Target, a glutamine amidotransferase: MTARPPLIGVTSSEMRRDEAAISMTKAADPPHPEMALGMPYLRAIEAAGGIPVVLPPIGHDLAPRVLERLDGLCLSGGPDIDPPAYGAERHHELGPVEPALDEFEMTIVRQAVERGVPVLAICRGAQVLNVAFGGTLHQHLPEVSTDLDHRQHEPGTSPSHTVRTEPGSRVRELLGDSDQVPVNSFHHQAVDRIADGLRATAWAPDGTIEAIEGDGAGFVLGVQWHAETLVHLPEHAHLFAALVEAATAAAAVPAA

Starting design, a 64-residue minibinder: MEEKYKRWLKIFVAILRNNKPKINIKYISFMSLLDSYEEKGGELTEEMLELEEEFVKLYEEKKR

The site centres on two stretches of target strand, Ser160 to Thr162 and Gln180 to Pro182. Around them lie nonpolar residues, including Leu148, Pro159 and Pro205, and the acidic Glu154, Asp177, Asp179 and Glu235. The binder covers this surface with its first two helices and the loop between them. Below, residues numbered above 140 belong to the target and the rest to the binder. All structures and changes in binding are computed, not measured.

## Candidate 1: Leu33 to His

Leu33, on the binder's second helix, rests against the target's Thr162, Gln180 and Pro182. With His in its place, the design is predicted to bind more weakly, and the starting design remains the running best. The variant cannot be placed reliably on the target, so its contacts are unknown. A polar ring may suit this spot less well than an aliphatic side chain.

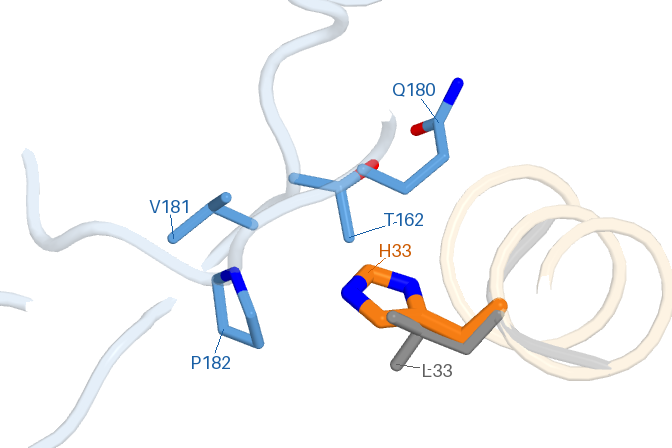
Leu33 to His laid onto the earlier pose, with the old side chain gray, the new one orange and the target's Thr162, Gln180, Val181 and Pro182 blue. Only one of the repeated predictions is pictured each time, with dashes for its possible hydrogen bonds; the text counts only contacts that most of the models share.

## Candidate 2: Trp8 to Asp and Pro21 to Lys

Trp8, on the first helix, lies against the target's Pro182 and Glu235 and hydrogen-bonds to the latter. Pro21, in the binder's loop, touches His153. When they become Asp and Lys, the modelled interaction gets much stronger, making this the running best.

Asp8 still meets Pro182 but puts a negative charge near Glu235, and Lys21 has no lasting partner. Lys4 also loses its hydrogen bond to Ser178, and Leu33 leaves Gln180 and Pro182. These contacts do not explain the gain, and neither substitution can be credited alone.

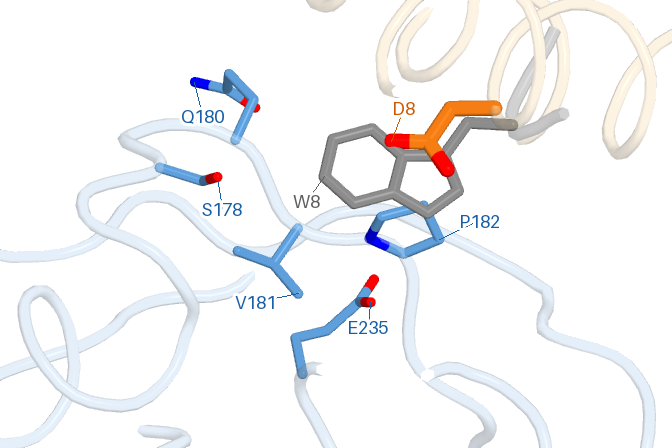
Trp8 to Asp, with the target's Ser178, Gln180, Pro182 and Glu235.

## Candidate 3: Lys21 to Asn

The new loop lysine, which has no settled contact with the target, becomes Asn. Computed binding goes down, so Lys21 stays. Asn21 finds no partner either, though Leu33 regains Gln180. The lysine's positive charge may help at a distance, given the acidic residues around the site.

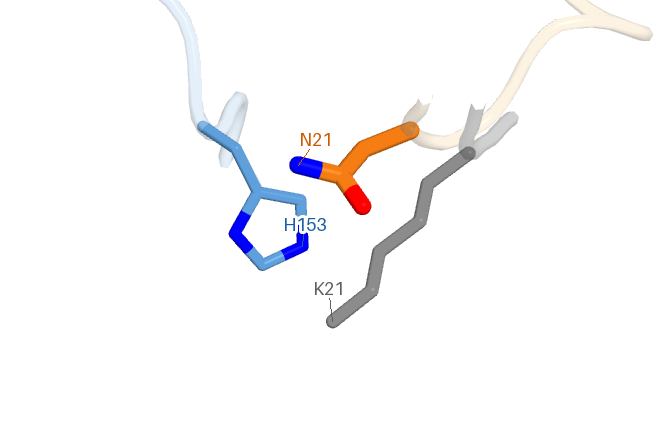
Lys21 to Asn, with the target's His153.

## Candidate 4: Phe12 to Ile

Phe12 reaches from the first helix across the target's Ser160, His161, Thr162 and Pro182. Substituting Ile is predicted to diminish binding, and Phe is retained. Ile12 reaches only Thr162, and the binder shifts. Some contacts form, such as Ile11 with Pro182, but Ile25 leaves Leu148 and both Ile25 and Ile28 leave Pro205. The broad ring probably seats the binder in a way that a smaller, branched side chain cannot.

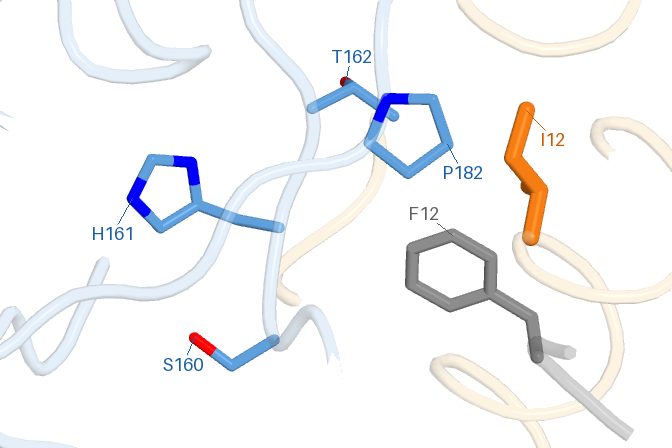
Phe12 to Ile, with the target's Ser160, His161, Thr162 and Pro182.

## Candidate 5: Ser32 to Gly

Ser32 sits on the second helix beside the target's Gln180. Replacing it with Gly leaves computed binding about the same, and the running best stands. Gly32 only grazes Gln180, which suggests that the serine side chain contributes little.

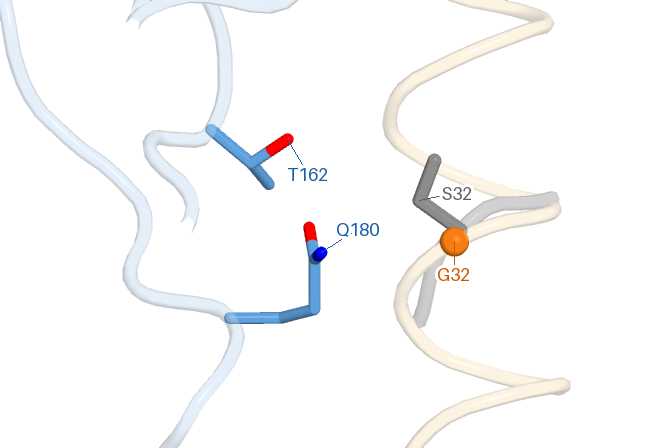
Ser32 to Gly, with the target's Thr162 and Gln180.

## Candidate 6: Lys4 to Arg

In the running best, Lys4 on the first helix merely brushes the target's Ser178, Gln180, Pro182 and Glu235. The Arg variant is predicted to bind more tightly and becomes the running best.

Arg4 lies against Glu235 in a salt bridge and hydrogen-bonds to Ser178 and the backbone of Leu175. Elsewhere, Lys26 gains a hydrogen bond to Ser160. Since the charge is unchanged, the likely advantage is the guanidinium group, whose reach and spread of donors let it engage several acceptors at once.

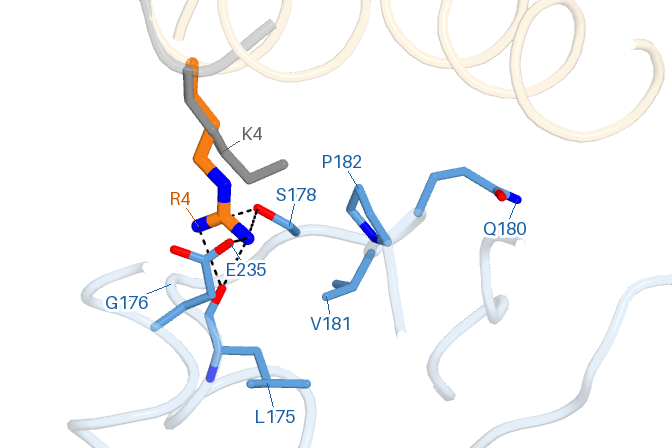
Lys4 to Arg, with target residues including Leu175, Ser178 and Glu235.

## Candidate 7: Ser36 to Glu

Ser36, on the second helix, hydrogen-bonds to the target's Asp179 and rests on Gln180. With Glu here, the modelled interaction gets much weaker, and Ser is kept. Glu36 hydrogen-bonds to the backbone of both residues but brings its carboxylate close to that of Asp179. The salt bridge from Lys40 to Asp179 disappears, as does the new bond from Lys26 to Ser160. Repulsion and extra bulk plausibly outweigh the added bonds.

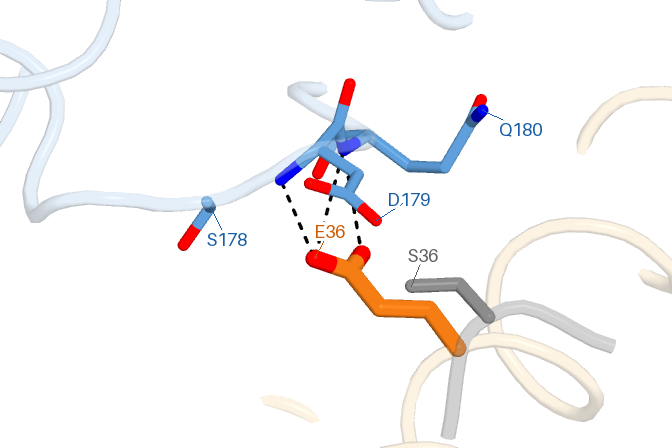
Ser36 to Glu, with the target's Ser178, Asp179 and Gln180.

## Candidate 8: Ile25 to Val

Ile25, early in the second helix, nestles against the target's Leu148, His161 and Pro205. Shortening it to Val makes little difference to predicted binding, and Ile stays. Val25 keeps the same partners, while Ser32 settles against Gln180. The smaller branched side chain appears sufficient for this patch.

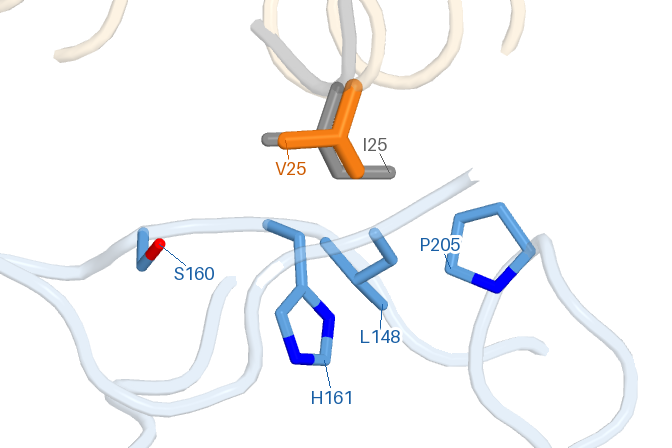
Ile25 to Val, with target residues including Leu148, His161 and Pro205.

## Candidate 9: Lys22 to Gly

Lys22, in the binder's loop, makes no persistent contact with the target. Changing it to Gly is predicted to boost binding, and this candidate takes over as the running best.

Gly22 has no regular partner either, but other contacts change. Ile15 meets Ser160, Lys21 meets His153 and Ser32 meets Gln180, while Lys26 loses its hydrogen bonding to Ser160 and Lys40 its salt bridge to Asp179. Glycine allows backbone angles that other residues disfavor, so it may let the loop settle more comfortably.

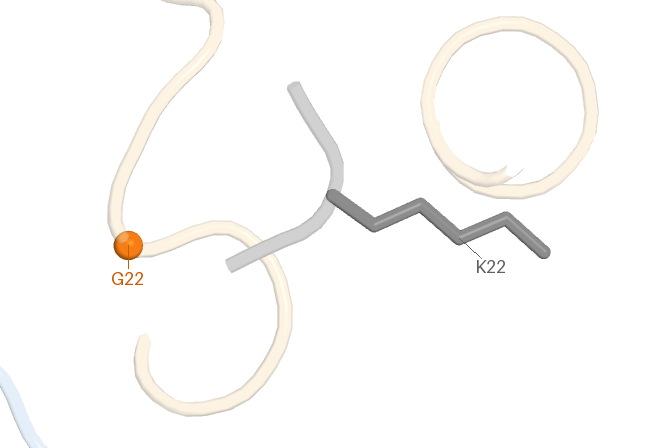
Lys22 to Gly, with the old binder laid onto the new pose and no target residue near enough to draw.

## Candidate 10: Lys26 to Ile and Ser29 to Asn

Both substitutions fall on the second helix. Lys26 forms a salt bridge with the target's Glu154, while Ser29 fits against His161 and Thr162, hydrogen-bonding to the threonine's side chain and backbone. Computed binding goes down sharply, and the pair is discarded.

Ile26 has no stable contact, and Asn29 bonds to Thr162 and Gln180 but no longer to the Thr162 backbone. The binder shifts, taking Phe12 off Ser160, His161 and Pro182. The lost salt bridge, crowding at position 29, or both could be responsible.

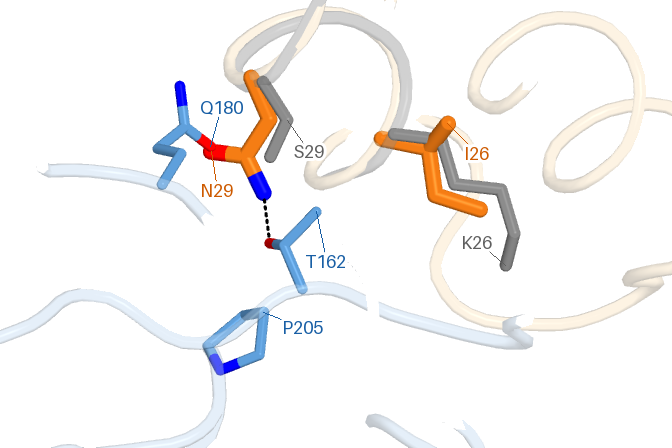
Lys26 to Ile and Ser29 to Asn, with the old binder laid onto the new pose beside the target's Thr162, Gln180 and Pro205.

## Candidate 11: Asp8 to Gly

Asp8 touches the target's Pro182 and sits near the like-charged Glu235. The Gly variant is predicted to bind far more weakly, so Asp remains. No dependable pose emerges to show why. Any relief of repulsion is apparently outweighed, perhaps because Gly offers Pro182 no side chain and tends to destabilize a helix.

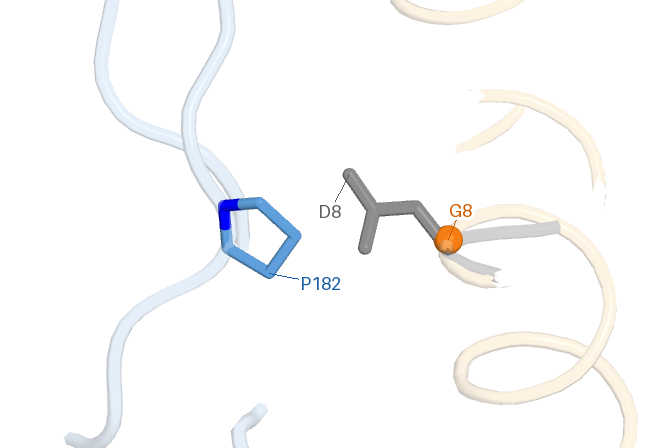
Asp8 to Gly laid onto the earlier pose, with the target's Pro182.

## Candidate 12: Lys6 to Leu and Ser32 to Leu

Lys6, on the first helix, has no consistent target contact, and Ser32 now rests on the target's Gln180. With Leu at both positions, the modelled interaction is about as strong as before, and neither is adopted. Leu6 stays unengaged and Leu32 reaches Pro205. Tyr5 gains a hydrogen bond to Asp179, and Ile15 trades Ser160 for Pro159, seemingly without net benefit.

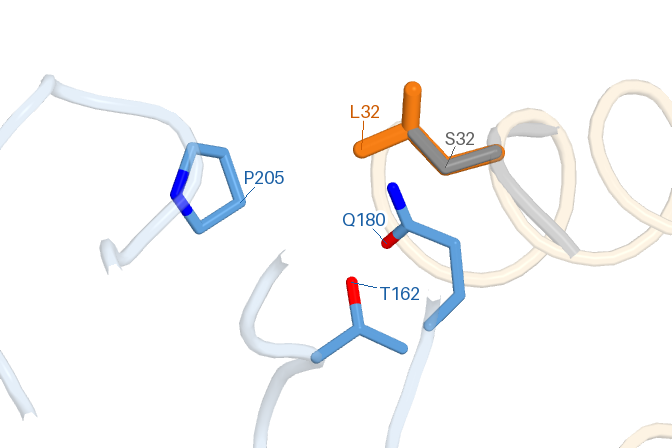
Ser32 to Leu, with the target's Thr162, Gln180 and Pro205.

## Candidate 13: Ser32 to Leu alone

Ser32, against the target's Gln180, becomes Leu while Lys6 is left in place. Computed binding is essentially unchanged, and the running best keeps Ser. Leu32 spans Gln180 and Pro205, yet Gly, Ser and Leu all fare similarly, so added contact here seems to be worth little.

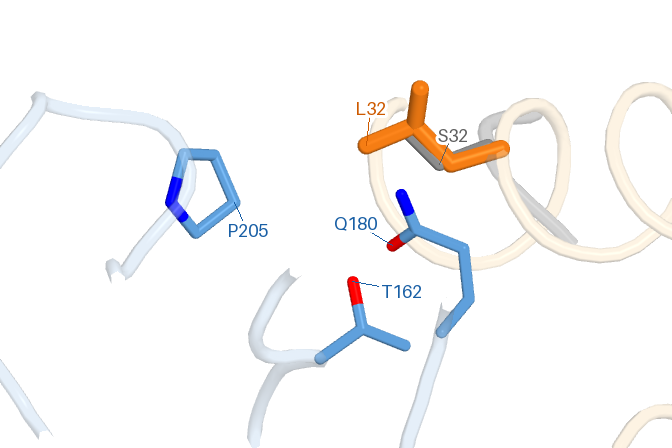
Ser32 to Leu alone, with the target's Thr162, Gln180 and Pro205.

## Candidate 14: Ile25 to Val alongside Gly22

Ile25 still touches the target's Leu148, His161 and Pro205, and Val now replaces it in the design carrying Gly22. Predicted binding holds about level, and Ile is retained. Val25 loses His161 but keeps Leu148 and Pro205, suggesting that these nonpolar contacts are enough.

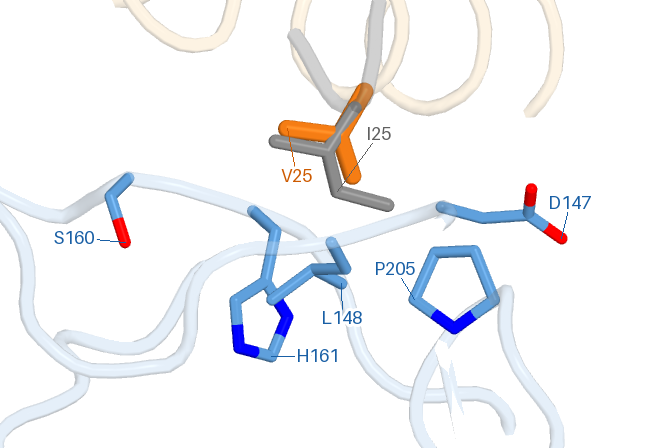
Ile25 to Val, with the target's Asp147, Leu148, Ser160, His161 and Pro205.

## Candidate 15: Ile28 to Lys

Ile28, on the second helix, leans on the target's Pro205. Lys is predicted to neither boost nor diminish binding appreciably and is not carried forward. Lys28 still touches Pro205, and Lys40 recovers its salt bridge to Asp179. The hydrocarbon stem of lysine probably stands in for Ile.

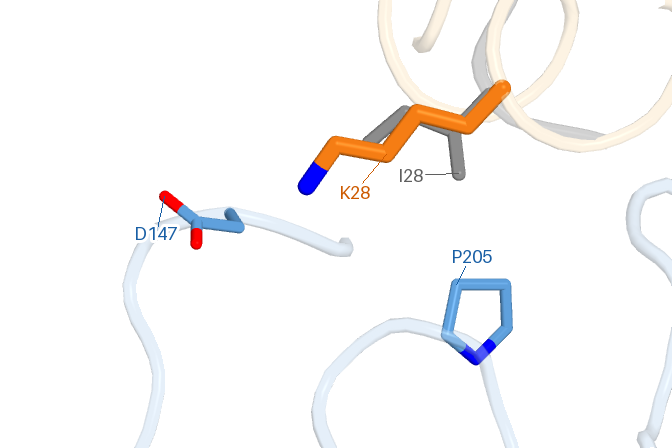
Ile28 to Lys, with the target's Asp147 and Pro205.

## Candidate 16: Ser36 to Pro

Pro replaces Ser36, which hydrogen-bonds to the target's Asp179 and touches Gln180. The substitution is predicted to diminish binding greatly, and Ser stays. Pro36 scarcely reaches either residue. Lys40 regains its salt bridge to Asp179 but loses its bond to the Asp177 backbone, and Ile15 leaves Ser160. Proline lacks the hydroxyl and probably distorts the helix as well.

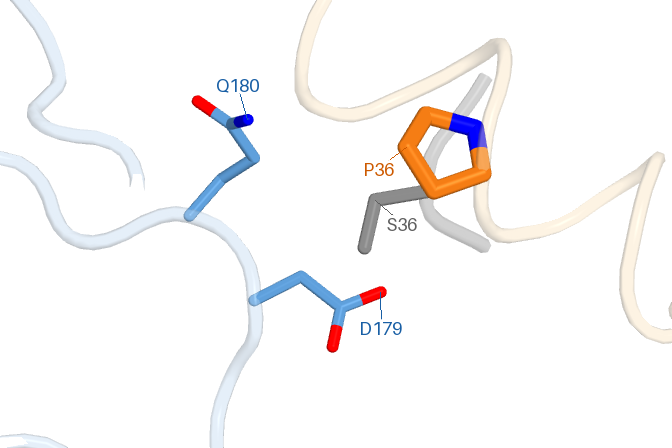
Ser36 to Pro, with the target's Asp179 and Gln180.

## Candidate 17: Ile11 to Leu

Ile11, on the first helix, sits against the target's Pro159. With Leu, the modelled interaction hardly changes, and the running best keeps Ile. Leu11 only skims Pro159, but Ile15 moves from Ser160 onto that proline, which may compensate.

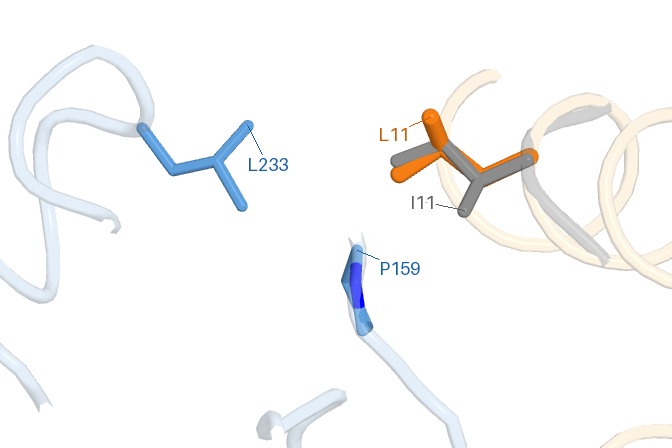
Ile11 to Leu, with the target's Pro159 and Leu233.

## The resulting design and what the predictions favor

The best design overall is candidate 9: MEERYKRDLKIFVAILRNNKKGINIKYISFMSLLDSYEEKGGELTEEMLELEEEFVKLYEEKKR

It carries Lys4 to Arg, Trp8 to Asp, Pro21 to Lys and Lys22 to Gly, and is predicted to bind far more tightly than the start, with a confidently modelled interface.

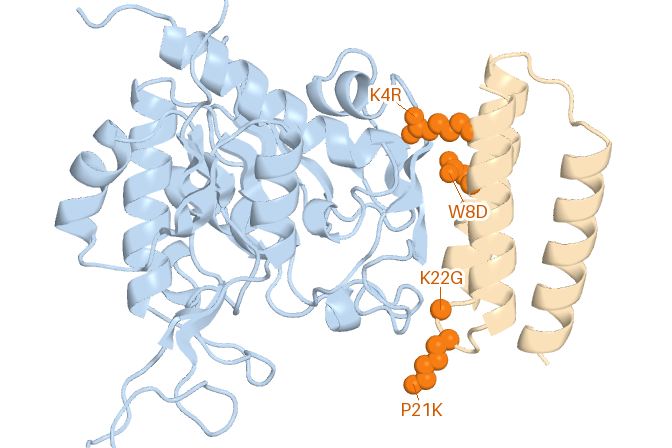
The whole final complex, with the target pale blue, the binder pale orange and side chains that differ from the start as orange spheres.

At the centre, the predictions favor an aromatic Phe12 across the target's strands and an aliphatic Leu33 against Thr162. Arg4 suits the polar cluster formed by Glu235, Ser178 and the Leu175 backbone, and a small, hydrogen-bonding Ser36 suits Asp179. Lys26 facing Glu154 and Ser29 against Thr162 are favored together, though their separate roles are unresolved. Asp8 and Lys21 likewise arrive together, but Asp is preferred to Gly at 8 and Lys to Asn at 21. Gly22 is favored in the loop despite having no target partner.

The computed interface is more forgiving at binder positions 11, 25 and 28, where the alternatives tried all retain some hydrocarbon surface, and at 32, where size matters little. The predictions argue against trading the ring at 12 for Ile, putting His at 33, placing an acid at 36 beside the target's Asp179, and introducing helix-disrupting residues such as Gly at 8 or Pro at 36.